# Nanobody variants against a TNase-like domain-containing protein

The target is a TNase-like domain-containing protein from Oxalobacteraceae.

Target sequence: MRILLAAFLLIAPLAAHAHKVISVADGDSMTVQVGRNRLKLRLAGIDAPEIKQAFGRQARRSLRQLCSGQDAQYDAIAIDRFGRTVATVRCNGIDAGRTQVERGMAWVSARNDGTLKALETMARNSRRGLWSAQHPVAPWQFRRRTSQDATCHTGPRGGRYQWLNGRKAYGC

Starting nanobody, numbered sequentially: QLQLVESGGGLVQAGGSMRLSCAASGSISGYLMGWHRQAPGKQRELVAAIGGGSTYYDDSVKGRFTISRDNTKNTVYLQMNSLKVEDTAVYYCARLGLESPPRDYWGQGTQVTVSS

Predicted complex (target, then binder):
């Protein structure tokens, strides 16, 4: 009795490179381990509230829940002026940027990205996350005001003021 | 594996109307569904989307196009009115996903040609 053993070559799918998420700094930034180096990633096309801004800690918690201590894959797009890799990022296969927008944890900054804009519209209509606020402030508006906190402005009546904690403070 | 099949494309004169259909081989309930288009030499762009009880329209089509769906037929529709020559493109139906593998599912596309 001849037993023919056919060797079946199992074609395993090529696994995409996964990188451990080391830390999540805010709602749109994280650090991943790439070999012996650590790479700072910024989520492409979105802008989460700053940590000191309303919903900033909530946005960070949302991204931590999704990504912290998890495996991530990313597709790099650019390096920004702060040395961060601007990328699309997937944590456990879940698109982090799309998820942050869908949850109302980030604004869309890439206005030519229709998918992100659709998700933002749906989050706004459902009043999710930051969209539950009566007057949401964009992170770029918040940064402008914060940048002006040390700047001495001249008011319409000639009074000198600076922004402190979002309020005018005269006498500079 | 989800399959999406577009139909209803063809030639139409400017100012005319056309309705596209997208039949899905599986459930579309609870998913973000979209219509994208790609004109020659241009990037694919999202035209309209439906999900979570909401709709989205690109500014170039607002007031002219209407997205709808029938979950019992697993079908998405795009009603296109007041068509313009610049609406000429291949139109793709998509199921837009958040999950692993991080993949949108695309149809094969249907040609829409708007003649002046």
């Amino acid at each position: 009795m001849r037993i023919l053993l056919a060797a079946f070559l199992l074609i395993a799918p090529l696994a995409a490179h996964a990188h451990k998420v080391i830390s999540v700094a805010d709602g749109d930034s994280m650090t991943v381990q790439v070999g012996r180096n650590r790479l700072k990633l910024r989520l492409a096309g979105i802008d989460a509230p700053e940590i000191k801004q309303a919903f900033g800690r909530q946005a960070r918690r949302s991204l931590r829940q999704l990504c912290s201590g998890q495996d991530a894959q990313y597709d790099a797009i650019a390096i920004d002026r702060f040395g961060r890799t601007v990328a699309t990022v997937r944590c456990n296969g879940i698109d982090a940027g799309r998820t942050q927008v869908e949850r109302g944890m980030a604004w869309v900054s890439a206005r030519n990205d229709g998918t992100l804009k659709a998700l933002e519209t749906m989050a706004r209509n459902s009043r999710r996350g930051l969209w539950s606020a009566q007057h949401p402030v964009a992170p770029w508006q918040f940064r402008r005001r914060t940048s002006q906190d040390a700047t001495c402005h001249t008011g319409p009546r000639g009074g000198r003021y600076q922004w402190l904690n979002g309020r005018k403070a005269y006498g500079c | 594996q989800l399959q999406l099949v577009e139909s209803g494309g063809g030639l139409v004169q400017a100012g005319g109307s056309m309705r596209l259909s997208c039949a899905a081989s599986g459930s579309i309930s609870g998913y973000l569904m979209g219509w994208h288009r790609q004109a020659p030499g241009k990037q694919r762009e999202l035209v309209a989307a439906i999900g979570g009880g909401s709709t989205y329209y690109d500014d170039s089509v607002k007031g002219r196009f209407t997205i709808s769906r029938d979950n019992t037929k697993n079908t998405v529709y795009l009603q296109m009115n007041s068509l313009k020559v610049e609406d000429t493109a291949v139109y793709y139906c998509a199921r837009l996903g958040l999950e692993s593998p991080p993949r949108d599912y695309w149809g094969q596309g249907t040609q829409v040609t708007v003649s002046s």

All structures and outcomes are computational predictions, and none has been confirmed by experiment.

## Asp52, Gln54 and Leu99

With aspartate in place of Gly52, glutamine in place of Ser54 and leucine in place of Glu99, the modelled interaction gets stronger. In CDR2, Ser54 hydrogen-bonds to target Asn125, whereas the longer Gln54 lies against target Met122 and bonds to its backbone and to Ser126. Binder Asp52 and Leu99 make no lasting contact.

Elsewhere, binder Glu45 gains a salt bridge to target Arg111, binder Leu46 a backbone hydrogen bond to target Asp113, and binder Tyr56 packing against target Thr121. The mutations cannot be credited separately here, and the variant becomes the parent for further changes.

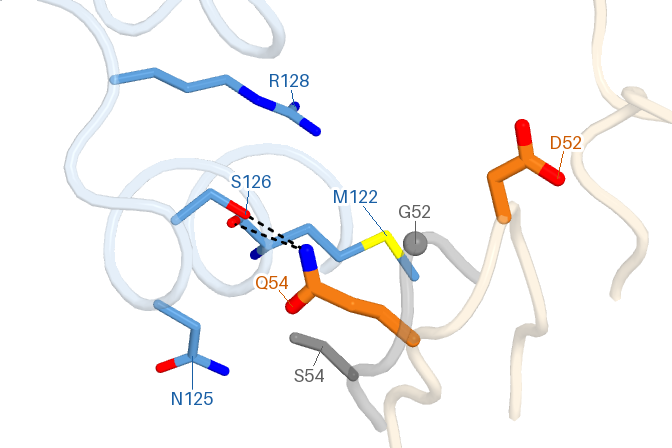
Gln54 and Asp52 near target Met122, Asn125, Ser126 and Arg128, with old side chains gray, new ones orange and target residues blue. In every panel, a dashed line is a polar contact in that particular model; the description keeps to bonds found in a majority of the models.

## Thr54, Pro98 and Gly100

Combining threonine in place of Gln54, proline in place of Leu98 and glycine in place of Ser100 is expected to reduce affinity. Thr54 still touches target Met122 but lacks glutamine's hydrogen bonds. Pro98 preserves leucine's packing, yet neighbouring Gly97 loses its backbone bond to target Arg98, perhaps because proline constrains CDR3. The parent is kept.

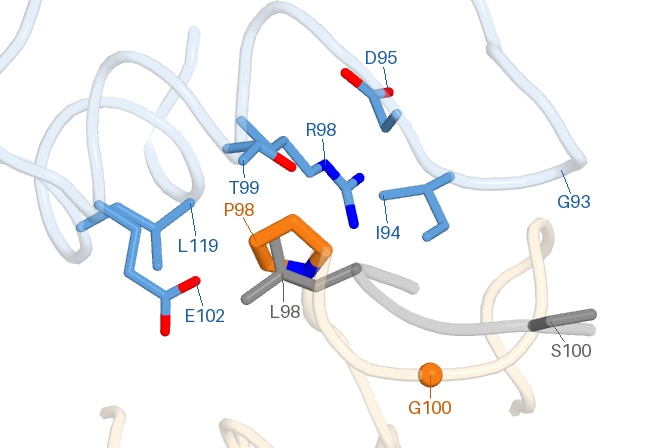
Pro98 and Gly100 near target Gly93, Arg98, Thr99, Glu102 and Leu119.

## Leu56

Leucine in place of Tyr56 makes the modelled interaction much weaker. The parent's CDR2 tyrosine rests on a target helix at Lys117, Ala118 and Thr121. The variant cannot be placed reliably, suggesting that leucine is a poor substitute for the broad ring.

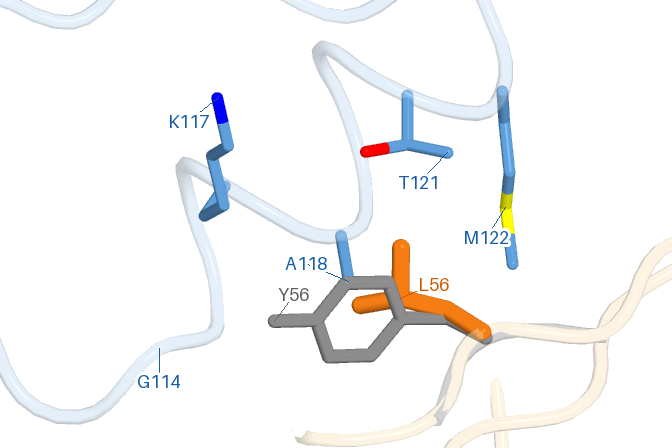
Leu56 overlaid on the parent's pose, near target Lys117, Ala118 and Thr121.

## Thr100

Threonine in place of Ser100 leaves predicted affinity about the same. Either side chain only grazes the target loop around Gly93 and Ile94, so the added methyl appears to offer little. Serine stays.

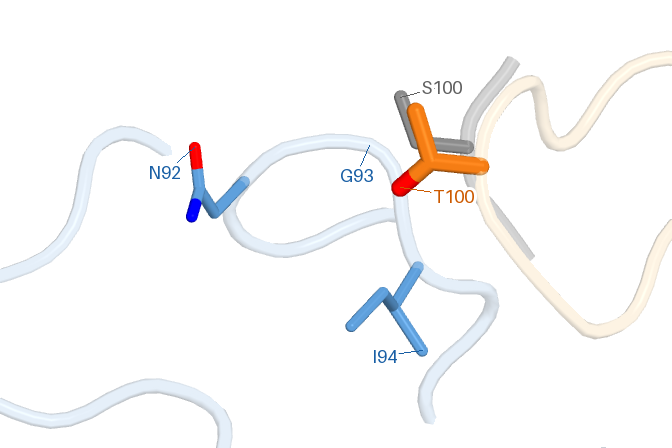
Thr100 beside target Asn92, Gly93 and Ile94.

## Leu49, His56 and Asp98

A variant with leucine in place of Ala49, histidine in place of Tyr56 and aspartate in place of Leu98 is expected to reduce affinity sharply. Leu49 reaches target Leu119, but His56 gives up target Lys117. Asp98 trades leucine's packing for a negative charge near target Glu102. Repulsion is a plausible contributor, though it is not isolated.

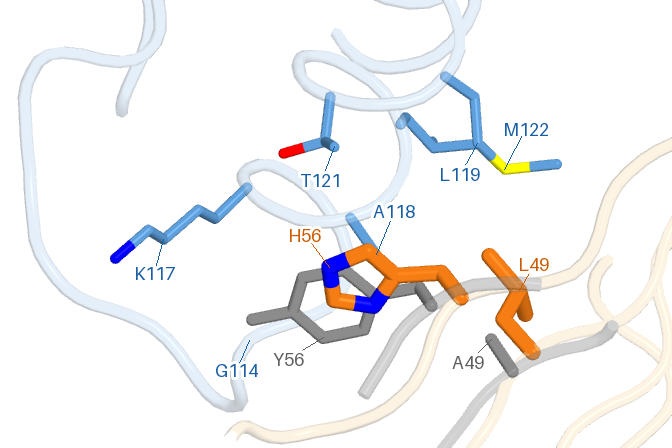
His56 and Leu49 near target Lys117, Ala118, Leu119 and Thr121.

## Phe54

The modelled interaction gets weaker with phenylalanine in place of Gln54. The ring lies against target Thr121, Met122 and Asn125 but cannot supply the amide's hydrogen bonds. The binder shifts, and its Leu46 loses the backbone bond to target Asp113. New contacts apparently fail to compensate.

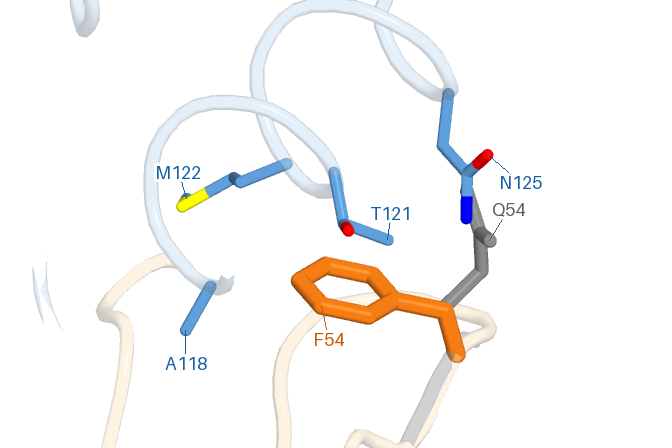
Phe54 near target Thr121, Met122 and Asn125, with the parent overlaid on the new pose.

## Tyr97

Predicted affinity is essentially unchanged by tyrosine in place of Gly97. The backbone bond to target Arg98 disappears and the tyrosine merely brushes target Glu102, which suggests that this bond is dispensable. Glycine is retained.

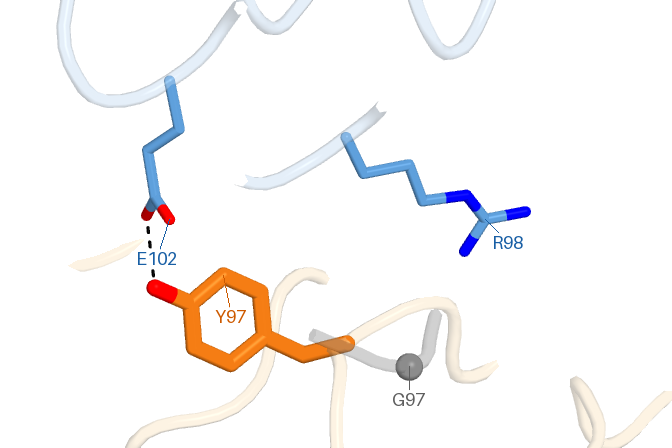
Tyr97 near target Arg98 and Glu102.

## Gly32

Glycine in place of Leu32 greatly weakens the modelled interaction. This CDR1 leucine sits against target Leu119 and Met122, and without it no dependable binding arrangement emerges. That hydrophobic patch probably needs a side chain to cover it.

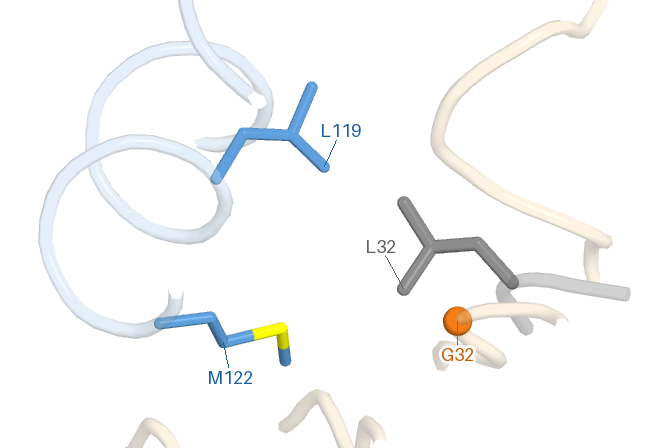
Gly32 opposite target Leu119 and Met122.

## Arg54, Tyr98 and Glu102

Together, arginine in place of Gln54, tyrosine in place of Leu98 and glutamate in place of Pro102 are expected to reduce affinity severely. The replaced residues span the site, contacting target Met122 and Ser126, then Arg98, Glu102 and Leu119, and finally Gly93. The variant's placement is too uncertain to show which change matters.

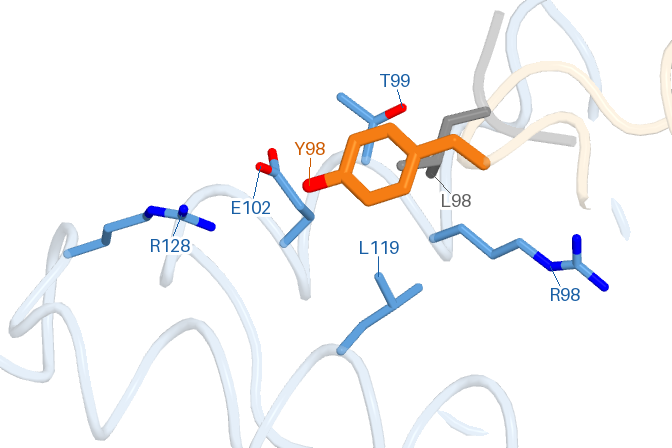
Tyr98 overlaid on the parent's pose, near target Arg98, Glu102 and Leu119.

## Ser54

With serine in place of Gln54, the modelled interaction gets weaker. This reversion keeps packing against target Met122 but loses the hydrogen bonds to its backbone and to Ser126. Binder Leu46 also releases target Asp113. The single change isolates a benefit of glutamine, probably its longer polar reach.

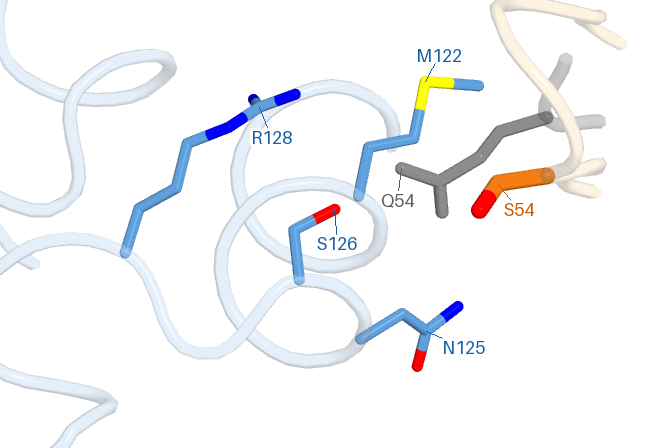
Ser54 near target Met122, Asn125 and Ser126.

## Thr54, Phe96 and Tyr104

Threonine in place of Gln54, phenylalanine in place of Leu96 and tyrosine in place of Asp104 make the modelled interaction far weaker. The mutations remove glutamine's amide and the carboxylate that pairs with target Arg98. Either loss could matter, but there is no trustworthy structure to inspect.

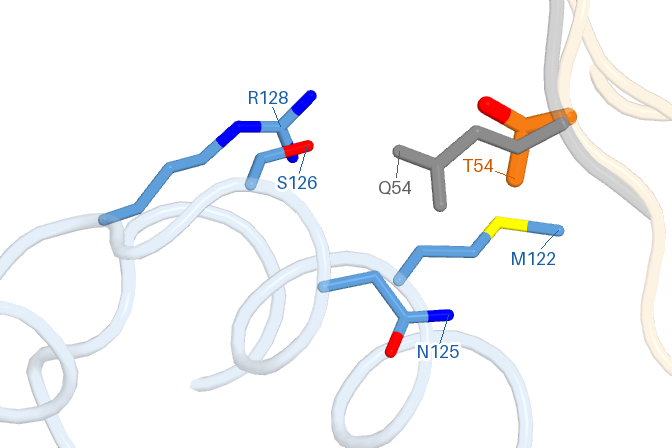
Thr54 overlaid on the parent's pose, near target Met122, Asn125 and Ser126.

## Ser54, Trp96 and Lys103

Reduced affinity is expected from serine in place of Gln54, tryptophan in place of Leu96 and lysine in place of Arg103. Trp96 adds packing against target Thr115, Ala118 and Leu119, while binder position 103 stays uninvolved. Glutamine's hydrogen bonds are again missing, and the extra packing seems insufficient to offset the losses.

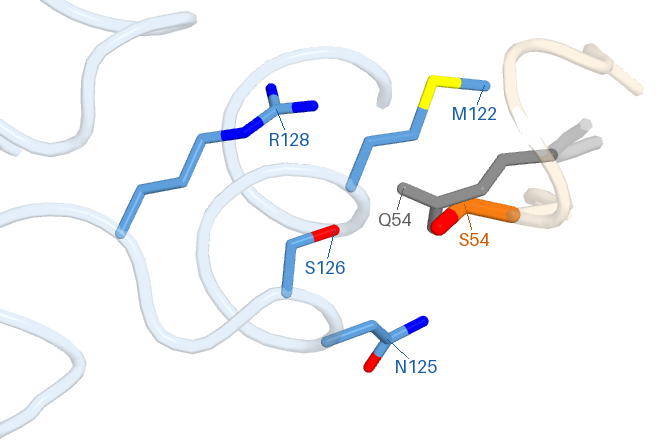
Ser54 beside target Met122, Asn125 and Ser126.

## Ser49

The modelled interaction becomes much weaker with serine in place of Ala49. Alanine makes only glancing contact with target Ala118 and Met122, yet the variant has no well-defined position on the target. The contacts do not explain so large an effect.

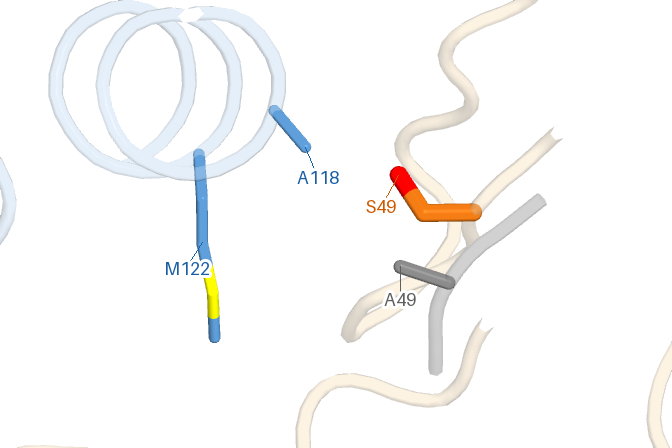
Ser49 near target Ala118 and Met122.

## Tyr51

Tyrosine in place of Gly51 is expected to enhance affinity. Glycine scarcely reaches target Met122, whereas the ring packs against both Met122 and Glu102, probably filling unused space between CDR2 and the target helices. Binder Leu32 gives up its contact with Met122. The salt bridge from binder Glu45 to target Arg111 also goes, so it appears inessential. This variant becomes the parent.

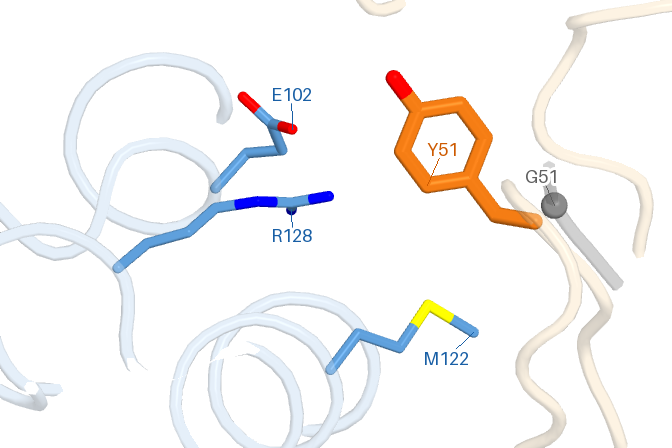
Tyr51 near target Glu102, Met122 and Arg128.

## Phe32

With phenylalanine in place of Leu32, the modelled interaction gets stronger. The ring keeps contact with target Leu119 and adds Ala118. Alongside the glycine result, this suggests that the patch rewards hydrophobic bulk. Binder Tyr51 and Asp52 gain hydrogen bonds to target Glu102 and Ser126, respectively, and binder Leu96 settles against target Thr115, although binder His36 loses a bond to target Asp113. The mutation is carried forward.

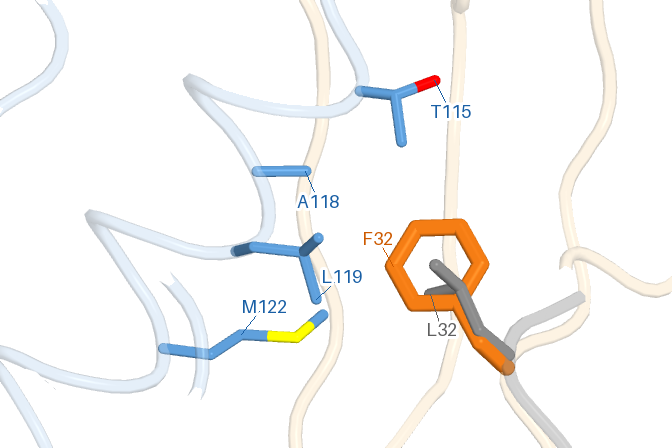
Phe32 near target Thr115, Ala118, Leu119 and Met122.

## Gln102

Glutamine in place of Pro102 has little effect on predicted affinity. Proline rests on target Gly93 and Ile94, while glutamine only skims Gly93. Binder Asp52 loses its bond to target Ser126 and nears the like-charged target Glu102. Binder Leu99 moves from target Ile94 to Thr99 and Glu102, possibly compensating. The parent stands.

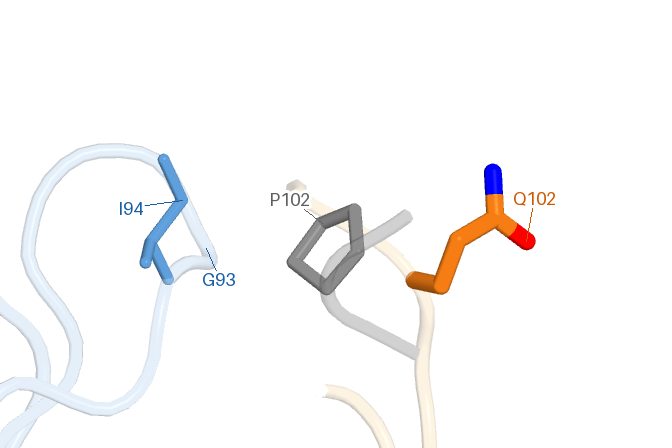
Gln102 near target Gly93 and Ile94.

## Ile98

The modelled interaction holds steady with isoleucine in place of Leu98. Both isomers pack against target Arg98, Glu102 and Leu119. Ile98 adds a backbone hydrogen bond to target Thr99 while binder Asp52 loses its bond to target Ser126, an apparently even exchange. Leucine remains.

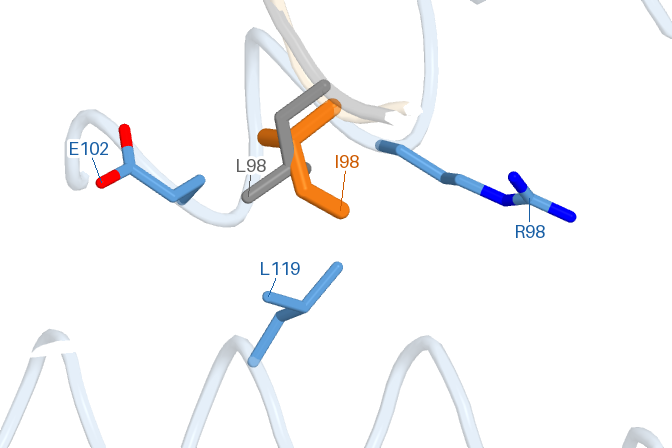
Ile98 near target Arg98, Glu102 and Leu119.

## What the predictions favor

The best design carries Phe32, Tyr51, Asp52, Gln54 and Leu99. Its interface is predicted with confidence, and its modelled interaction is far stronger than that of the starting nanobody.

Final sequence: QLQLVESGGGLVQAGGSMRLSCAASGSISGYFMGWHRQAPGKQRELVAAIYDGQTYYDDSVKGRFTISRDNTKNTVYLQMNSLKVEDTAVYYCARLGLLSPPRDYWGQGTQVTVSS

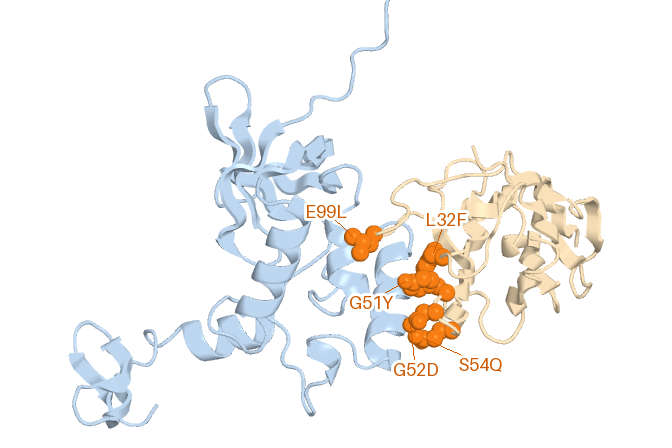
The final complex, with the target pale blue, the binder pale orange and mutated side chains as orange spheres.

The predictions favor aromatic coverage of the target's helical surface: binder Phe32 on Ala118 and Leu119, binder Tyr51 on Glu102, Leu119 and Met122, and binder Tyr56 on Lys117, Ala118 and Thr121. At binder position 54 they favor glutamine, whose long polar side chain reaches the target's Met122 backbone, Asn125 and Ser126. In CDR3, leucine or isoleucine suits position 98, and Asp104 pairs with target Arg98, although that salt bridge is never tested alone.

Binder positions 97, 100 and 102 tolerate the single mutations tried, without gain. The predictions argue against glycine at binder position 32, serine at 49, a short or aromatic residue at 54 and leucine at 56. Less directly, they also disfavor an acidic residue at 98, close to target Glu102.